A lysine in a short loop, the residue that carries the lipoyl group in this protein family, is the landmark of this site on the lipoyl-binding domain of glycine cleavage system H protein from Porphyromonas gingivalis. The binder was an antibody Fv. All structures were modeled, so every effect on binding is a prediction.

Target: VVFIGITDYAQGELGEIVYVDVTTEGETLEADEVFGSIEAVKTVSDLMMPIAGEVLEVNPDLEEQPELVNSDPYGAGWIIKVK

Starting design: VH: EVQLVESGGGLVQPGGSLRLSCAASGFTLSRYNMNWVRQAPGKGLEWVGEIRNYRGDGTTHYAESVKGRFTISRDDSKNSLYLQMNSLKTEDTAVYYCARLRVTVFIGGSFARYFDPWGQGTTVTVSS VL: DIVMTQTPLSLSVTPGQPASISCKSSQSLVDSNGFTFLNWVLQKPGQSPQRLIYEVSNRFSGVPDRFSGSGSGTDFTLKISRVEAEDVGVYYCMQALDLYTFGQGTKLEIK

Predicted complex (target, then binder):
């Protein structure tokens, strides 16, 4: 089981994140398949699977606090848990 | 299926005007920056301009070769992109493609901006 | 304005042999967050352009592993380890750091 988020460099490139959309919880996806999207102030970006796996859980805190992806990308700003 | 289809090309005289359309299907146009790219006969690809998505307030940018003559607009309720071309010159003769800009975070460290999909193109010929 | 220069502009290759295409930018394509905005695009005969490689060296899904990209800063290379008939077309490098600019294209033919 691994936690998947974006890098500090990627959150910096996106800017202020206002919405994280993941509707693939419970699905098994292939590498490079889109698992969700991130909406930032001036951009919308796809999120791609790094490897094949099952999306076990989506971070529930991101609905109310999407800015955790900016402020704590390697910690509380995790996006999905994958097996 | 994600798809872009251009239309409105044709033969026009120098100094004339033409309006191209790009119909999007399989995705919500308003979420994406959209672009026009052209290719003169026997030549390479040349970026023409962009129109930003709803987050970017529909801001436009143009290549110097078309600035002041071409206008990009979008009608997100019709899922359509437009290119208004005025004061056409013979060097504007080309196949015109619309293309969706994708911004993608690859979990593993890469970040990319790239065009996908491209339309099939519509031909504009500017000739006397 | 970032200028993209490709060499050679035309390349004729015996099947099974390698091919190499150079792309140089007039300024660094690396941004303040360390990403390099250099892509490769392929246009096969009679088709619309299609994506090939993103951020210098990463193949899009479905792109054969005989394609590899390398380089940094301003100097980039696309290599095909063993050219096949289906690889015929025009290859463009494209910068996406400051708006978008294509190289002139390199036409790959089989001899």
């Amino acid at each position: 089981v691994v936690f998947i988020g974006i890098t500090d460099y990627a959150q910096g490139e996106l800017g202020e994140i206002v919405y994280v959309d993941v509707t693939t919880e419970g699905e098994t996806l292939e590498a490079d398949e889109v698992f969700g999207s991130i909406e930032a102030v001036k951009t919308v970006s796809d999120l791609m699977m790094p490897i094949a796996g099952e999306v076990l859980e989506v971070n529930p805190d991101l609905e109310e606090q999407p800015e955790l992806v900016n402020s704590d990308p390697y910690g509380a700003g995790w996006i999905i848990k994958v097996k | 299926e994600v798809q872009l289809v251009e239309s409105g090309g044709g033969l026009v005289q120098p100094g004339g005007s033409l309006r191209l359309s790009c119909a999007a299907s399989g995705f919500t146009l308003s979420r994406y920056n959209m672009n026009w790219v052209r290719q003169a006969p026997g030549k390479g690809l040349e970026w023409v301009g962009e129109i930003r998505n709803y987050r970017g307030d529909g801001t436009t940018h143009y290549a110097e070769s078309v600035k002041g003559r071409f206008t990009i607009s979008r009608d997100d309720s019709k899922n359509s992109l437009y290119l208004q071309m005025n004061s056409l010159k013979t060097e504007d003769t080309a196949v015109y493609y619309c293309a969706r800009l994708r911004v993608t975070v690859f979990i593993g460290g890469s970040f990319a901006r790239y065009f996908d999909p491209w339309g099939q193109g519509t031909t504009v010929t500017v000739s006397s | 304005d970032i200028v993209m220069t490709q060499t050679p502009l035309s390349l004729s290759v015996t099947p099974g042999q390698p091919a190499s295409i150079s792309c140089k930018s007039s300024q660094s394509l690396v941004d303040s967050n360390g990403f390099t905005f250099l892509n490769w695009v392929l246009q096969k005969p009679g088709q619309s352009p299609q994506r090939l490689i993103y951020e210098v060296s990463n193949r899009f899904s479905g792109v054969p592993d005989r394609f590899s990209g390398s380089g940094s800063g301003t100097d980039f290379t696309l290599k095909i380890s063993r050219v096949e008939a289906e690889d015929v077309g025009v290859y463009y490098c494209m910068q996406a750091l400051d708006l978008y600019t294509f190289g002139q294209g390199t036409k790959l033919e089989i001899k």

Numbering is sequential along each chain. Binder residues are marked VH or VL, and all others belong to the target. Each design was made from the best one so far, the working design, and compared with it.

## Design 1: VH 56 and 105

Glutamine in place of VH Gly56 and isoleucine in place of VH Val105 were favored by the calculation. The starting design had no reliable placement on the target, but this one did. In CDR-H2, the glutamine rested against Lys42. In CDR-H3, the isoleucine met Ile6, Ala10, Leu14, Ser45 and Leu47, while its backbone hydrogen-bonded to those of Asp46 and Met48. An extra carbon may fill this largely hydrophobic patch better, though neither mutation was tested alone. This became the working design.

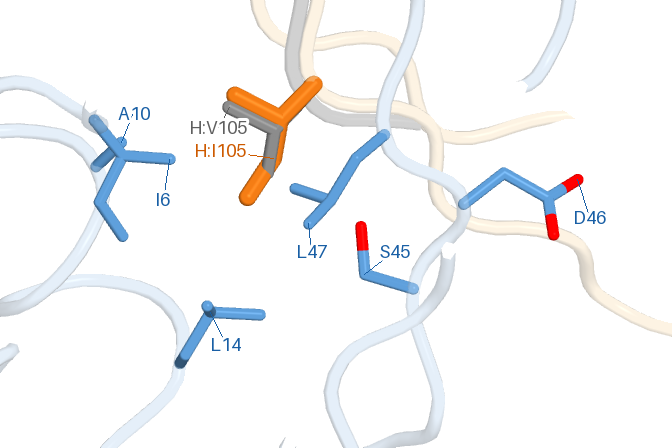
Isoleucine (orange) in place of VH Val105 (gray), with target residues including Ile6, Leu14 and Leu47 in blue. Throughout, dashed lines are the polar contacts of just the one model drawn; only those that persist from model to model count as bonds in the text.

## Design 2: VH 103 and 104

With methionine in place of VH Val103 and lysine in place of VH Thr104, the predicted effect was strongly negative. The valine had touched Thr43 and Ser45 and paired its backbone with that of Asp46, while the threonine lay against Asp46 and Met48. No dependable binding mode remained, perhaps because longer side chains crowded this close pairing.

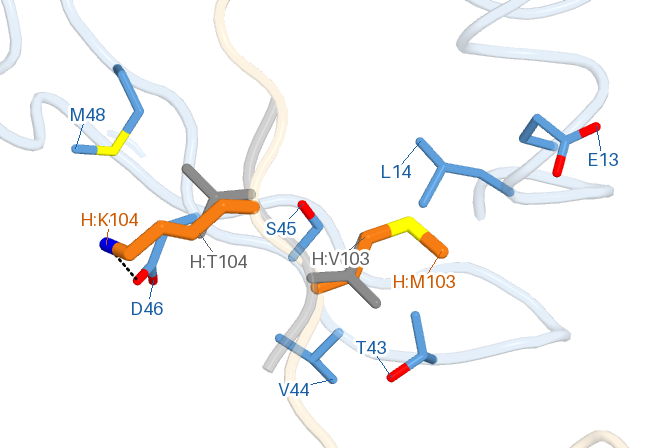
Methionine in place of VH Val103 and lysine in place of VH Thr104, beside Thr43, Ser45, Asp46 and Met48.

## Design 3: VH 102 and 105

Glycine in place of VH Arg102, with phenylalanine in place of VH Ile105, was heavily disfavored by the calculation. The arginine had formed a salt bridge with Asp46, and the isoleucine had occupied the hydrophobic patch. The complex could no longer be modeled with confidence. Lost charge, a looser loop or the ring's bulk could each be responsible.

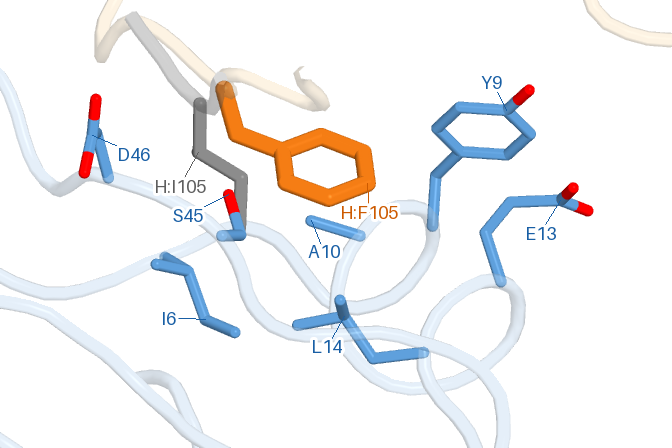
Phenylalanine in place of VH Ile105, near Ile6, Ala10 and Leu14.

## Design 4: VH 31 and 102

The design with lysine in place of both VH Arg31 and VH Arg102 was predicted to bind better. Their respective salt bridges, to Glu39 and Asp46, survived. VH Lys31, in CDR-H1, also packed against Glu39, and VH Asn53 gained a hydrogen bond to the Val41 backbone. Slimmer cations may let the loops settle more closely. Both mutations were carried forward.

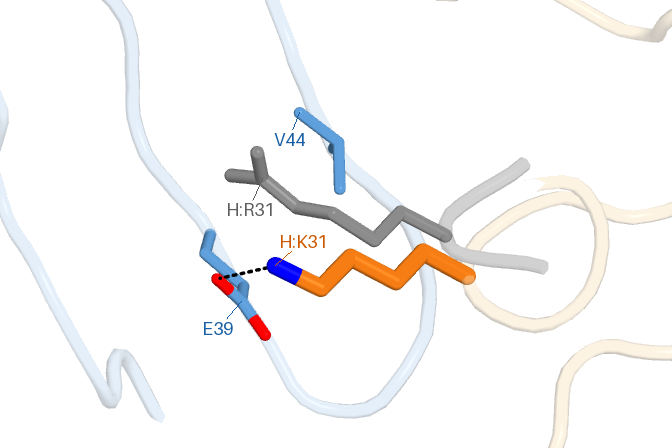
Lysine in place of VH Arg31, with Glu39 and Val44.

## Design 5: VH 53

Isoleucine in place of VH Asn53 had a large negative predicted effect. This CDR-H2 asparagine had hydrogen-bonded to the backbone of Val41 and Lys42. A hydrocarbon side chain cannot do so, which probably explains why the Fv lost its defined placement.

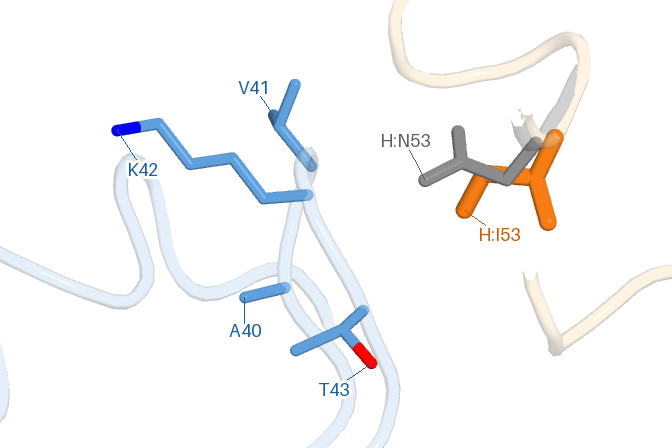
Isoleucine in place of VH Asn53, next to Val41 and Lys42.

## Design 6: VH 33 and 111

Tyrosine in place of VH Asn33 and histidine in place of VH Phe111 were strongly disfavored by the calculation. The CDR-H1 asparagine had only grazed Lys42, whereas the CDR-H3 phenylalanine had covered Ala10, Glu13 and Leu14 on the target's helix. No credible complex emerged. The tyrosine may have been too large, or the histidine too polar.

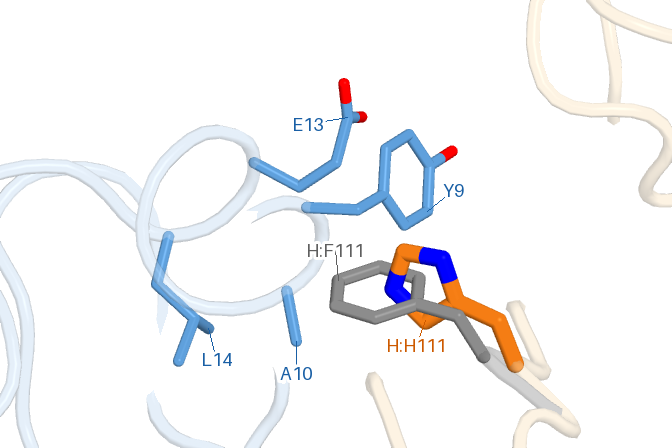
Histidine in place of VH Phe111, by Ala10, Glu13 and Leu14.

## Design 7: VH 104

With phenylalanine in place of VH Thr104, the Fv was predicted to bind far worse. The threonine had sat against Asp46 and Met48, between two binder residues that paired with the target's backbone. The docking became uncertain, suggesting that a large ring fits poorly there.

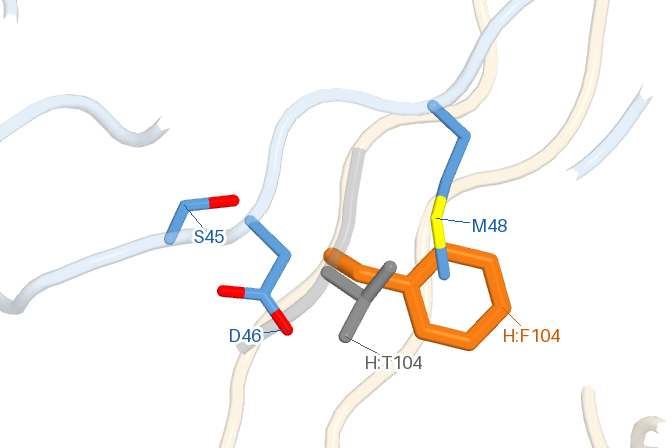
Phenylalanine in place of VH Thr104, alongside Ser45, Asp46 and Met48.

## Design 8: VH 105 and 106

For tryptophan in place of VH Ile105 and lysine in place of VH Phe106, the predicted effect was negative. The tryptophan kept the backbone pairing with Asp46 and Met48 but lost Leu14 and Ser45. The lysine retained the phenylalanine's contacts with Asp32 and Met48, reached Pro50 and added a salt bridge to Asp32.

Elsewhere, VH Gln56 gained a hydrogen bond to the Lys42 backbone and VL Tyr54 met Met48, but VH Ile107 left Pro50, VH Phe111 left Ala10 and VL Phe35 left Glu13. The new contacts apparently did not repay the disturbed packing.

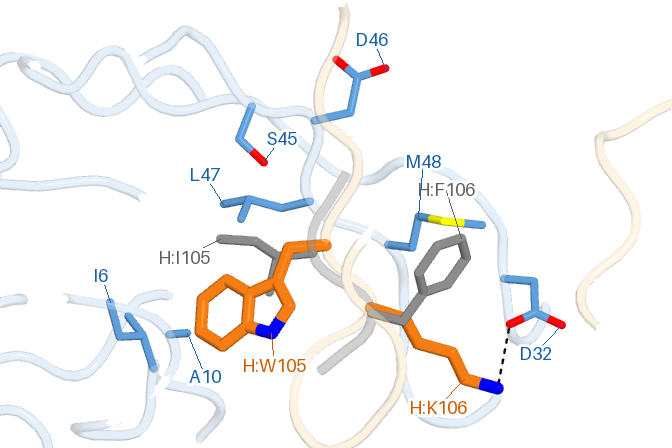
Tryptophan in place of VH Ile105 and lysine in place of VH Phe106, with Ile6, Asp32, Leu47 and Met48.

## Design 9: VH 56

Histidine in place of VH Gln56 was sharply disfavored by the calculation, leaving no trustworthy model of the complex. The glutamine had merely brushed Val41 and Lys42 in the working design, so its contacts do not explain so large an effect.

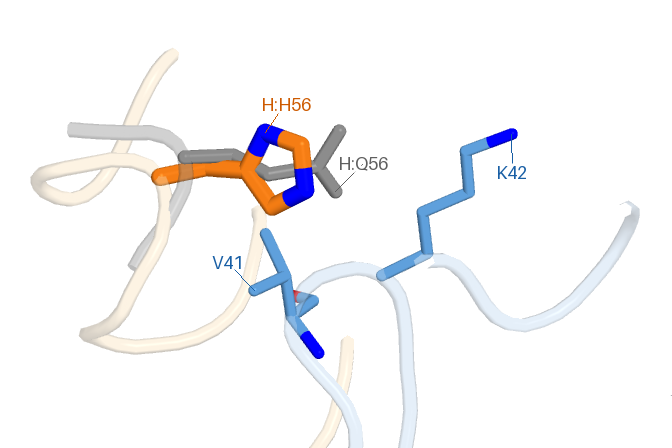
Histidine in place of VH Gln56, near Val41 and Lys42.

## Design 10: VH 102

Methionine in place of VH Lys102 gave a design predicted to bind much worse, with no settled position on the target. Methionine is similar in shape to lysine but cannot form its salt bridge with Asp46. The positive charge therefore appears to be what mattered.

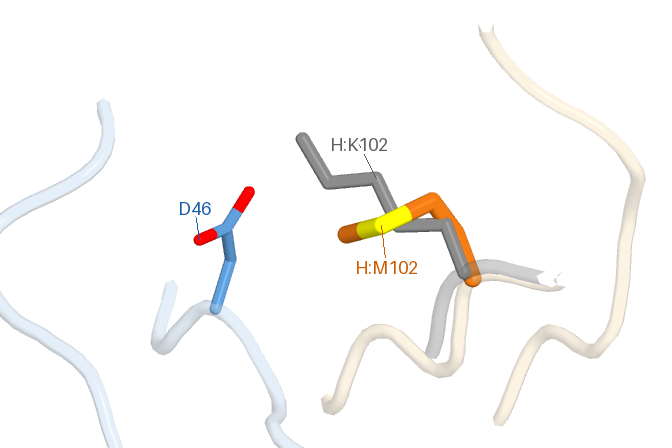
Methionine in place of VH Lys102, with Asp46.

## Design 11: VH 105 and VL 33

Arginine in place of VH Ile105 and lysine in place of VL Asn33 had a strongly negative predicted effect. The first put a charge where isoleucine had met the hydrophobic patch. The second removed a CDR-L1 asparagine that touched Tyr9 and hydrogen-bonded to Glu13. Either could account for the loss of a reliable binding mode.

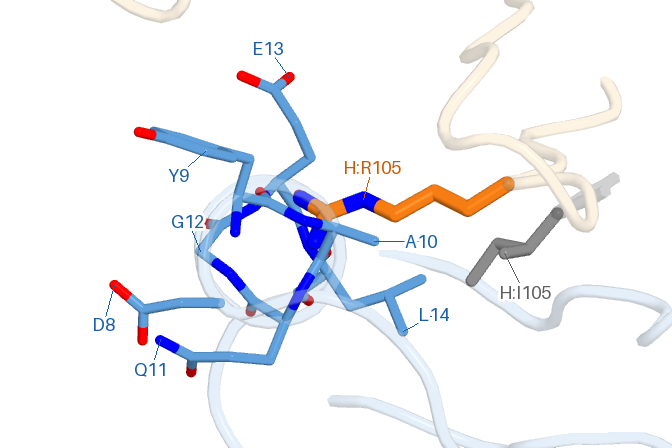
Arginine in place of VH Ile105, overlaid on the earlier design's pose near Ala10, Glu13 and Leu14.

## Design 12: VH 106

Tyrosine in place of VH Phe106 had a positive predicted effect and entered the working design. The ring still lay against Asp32 and Met48, while VH Thr104 lost its contact with Asp46. A hydroxyl may suit the polar surroundings of Asp32, but no new hydrogen bond appeared to explain the gain.

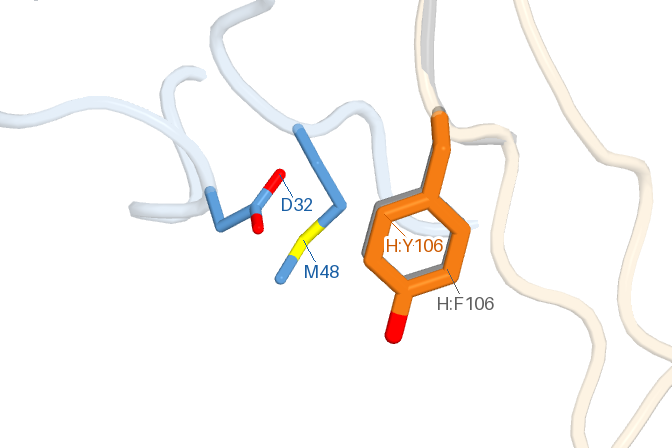
Tyrosine in place of VH Phe106, beside Asp32 and Met48.

## Design 13: VH 107

With glutamate in place of VH Ile107, the design was predicted to bind worse. The isoleucine had spanned Ile4, Gly5, Ile6, Phe35 and Pro50. Glutamate kept only Pro50, and VH Tyr106 lost touch with Asp32. A carboxylate is presumably a poor match for this nonpolar surface.

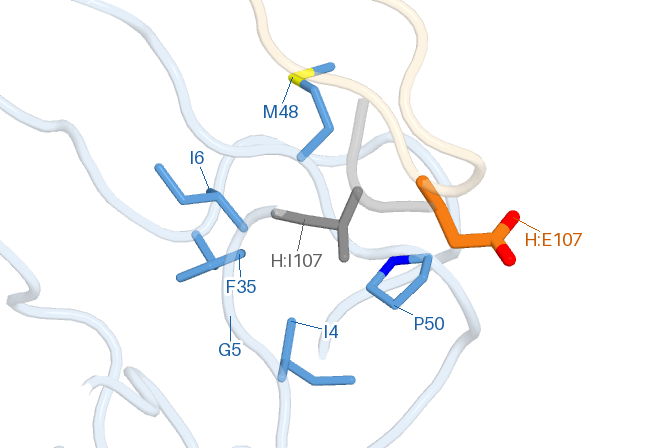
Glutamate in place of VH Ile107, with Ile4, Ile6, Phe35 and Pro50.

## Design 14: VH 104

Leucine in place of VH Thr104 was heavily disfavored by the calculation. Although the threonine by then contacted only Met48, replacing it left the Fv without a convincing placement. Like lysine and phenylalanine, leucine is larger and lacks threonine's hydroxyl and beta branch. That branch may help keep the loop extended for backbone pairing.

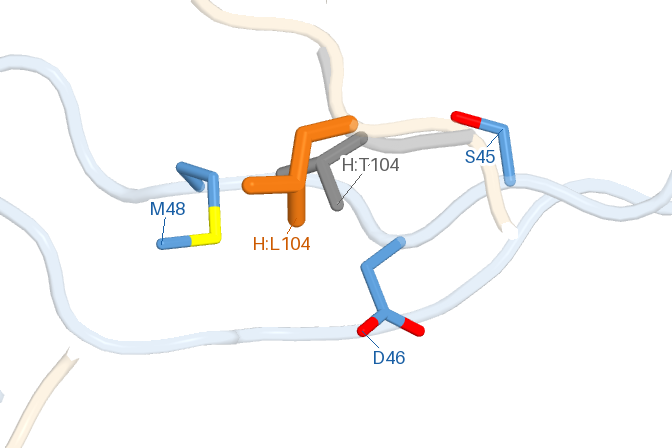
Leucine in place of VH Thr104, by Ser45, Asp46 and Met48.

## Design 15: VL 31

Serine in place of VL Asp31 was predicted to bind far better. The CDR-L1 aspartate had held a negative charge close to Glu13, and serine replaced that likely repulsion with a hydrogen bond. Farther away, VH Gln56 packed against Lys42 and bonded to its backbone, and the backbone of VH Ile105 gained a hydrogen bond to Ser45. The mutation was kept.

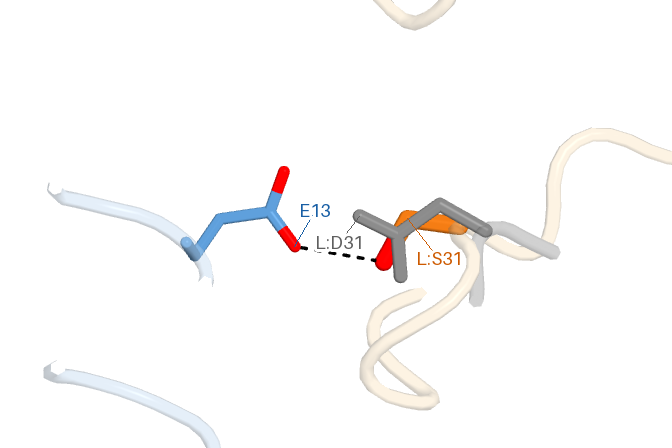
Serine in place of VL Asp31, next to Glu13.

## Design 16: VH 106

For serine in place of VH Tyr106, the predicted effect was large and negative. Serine lost Asp32 and scarcely reached Met48. VH Thr104 regained Asp46, but the hydrogen bonds just gained by VH Gln56 and VH Ile105 disappeared, as did the backbone pairing of VH Ile107 with Met48. The ring seems to have braced its neighbors.

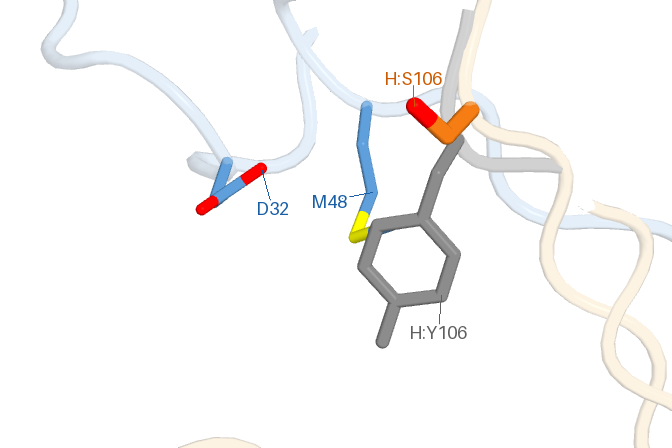
Serine in place of VH Tyr106, with Asp32 and Met48.

## What the predictions favor

Design 15 was the best overall and was predicted to bind far better than the start. It carried VH Lys31, VH Gln56, VH Lys102, VH Ile105, VH Tyr106 and VL Ser31, and its interface was modeled with confidence.

Final design: VH: EVQLVESGGGLVQPGGSLRLSCAASGFTLSKYNMNWVRQAPGKGLEWVGEIRNYRQDGTTHYAESVKGRFTISRDDSKNSLYLQMNSLKTEDTAVYYCARLKVTIYIGGSFARYFDPWGQGTTVTVSS VL: DIVMTQTPLSLSVTPGQPASISCKSSQSLVSSNGFTFLNWVLQKPGQSPQRLIYEVSNRFSGVPDRFSGSGSGTDFTLKISRVEAEDVGVYYCMQALDLYTFGQGTKLEIK

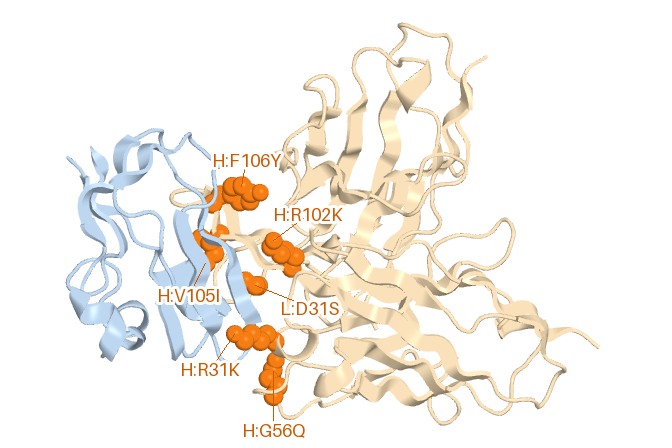
The final complex, with the target pale blue, the binder pale orange and side chains that differ from the start as orange spheres.

The predictions favored a CDR-H3 whose backbone pairs with the target strand at Asp46 and Met48. That stretch did best with beta-branched residues (VH Val103, VH Thr104, VH Ile105 and VH Ile107), with the isoleucines covering nonpolar surface, and an aromatic ring, preferably tyrosine, at VH 106.

Around this core, the favored design matched Glu39 and Asp46 with lysines at VH 31 and VH 102, and held the Lys42 loop through the amides of VH Asn53 and VH Gln56. On the helix, VH Phe111 supplied packing, while neutral, polar VL Ser31 and VL Asn33 hydrogen-bonded to Glu13.

Single mutations argued against an acid near Glu13 or at VH 107, a neutral residue at VH 102, larger side chains at VH 104, a small one at VH 106, a hydrophobic one at VH 53 and histidine at VH 56. Aromatic or charged residues at VH 105 were also disfavored, though only ever tested alongside other mutations.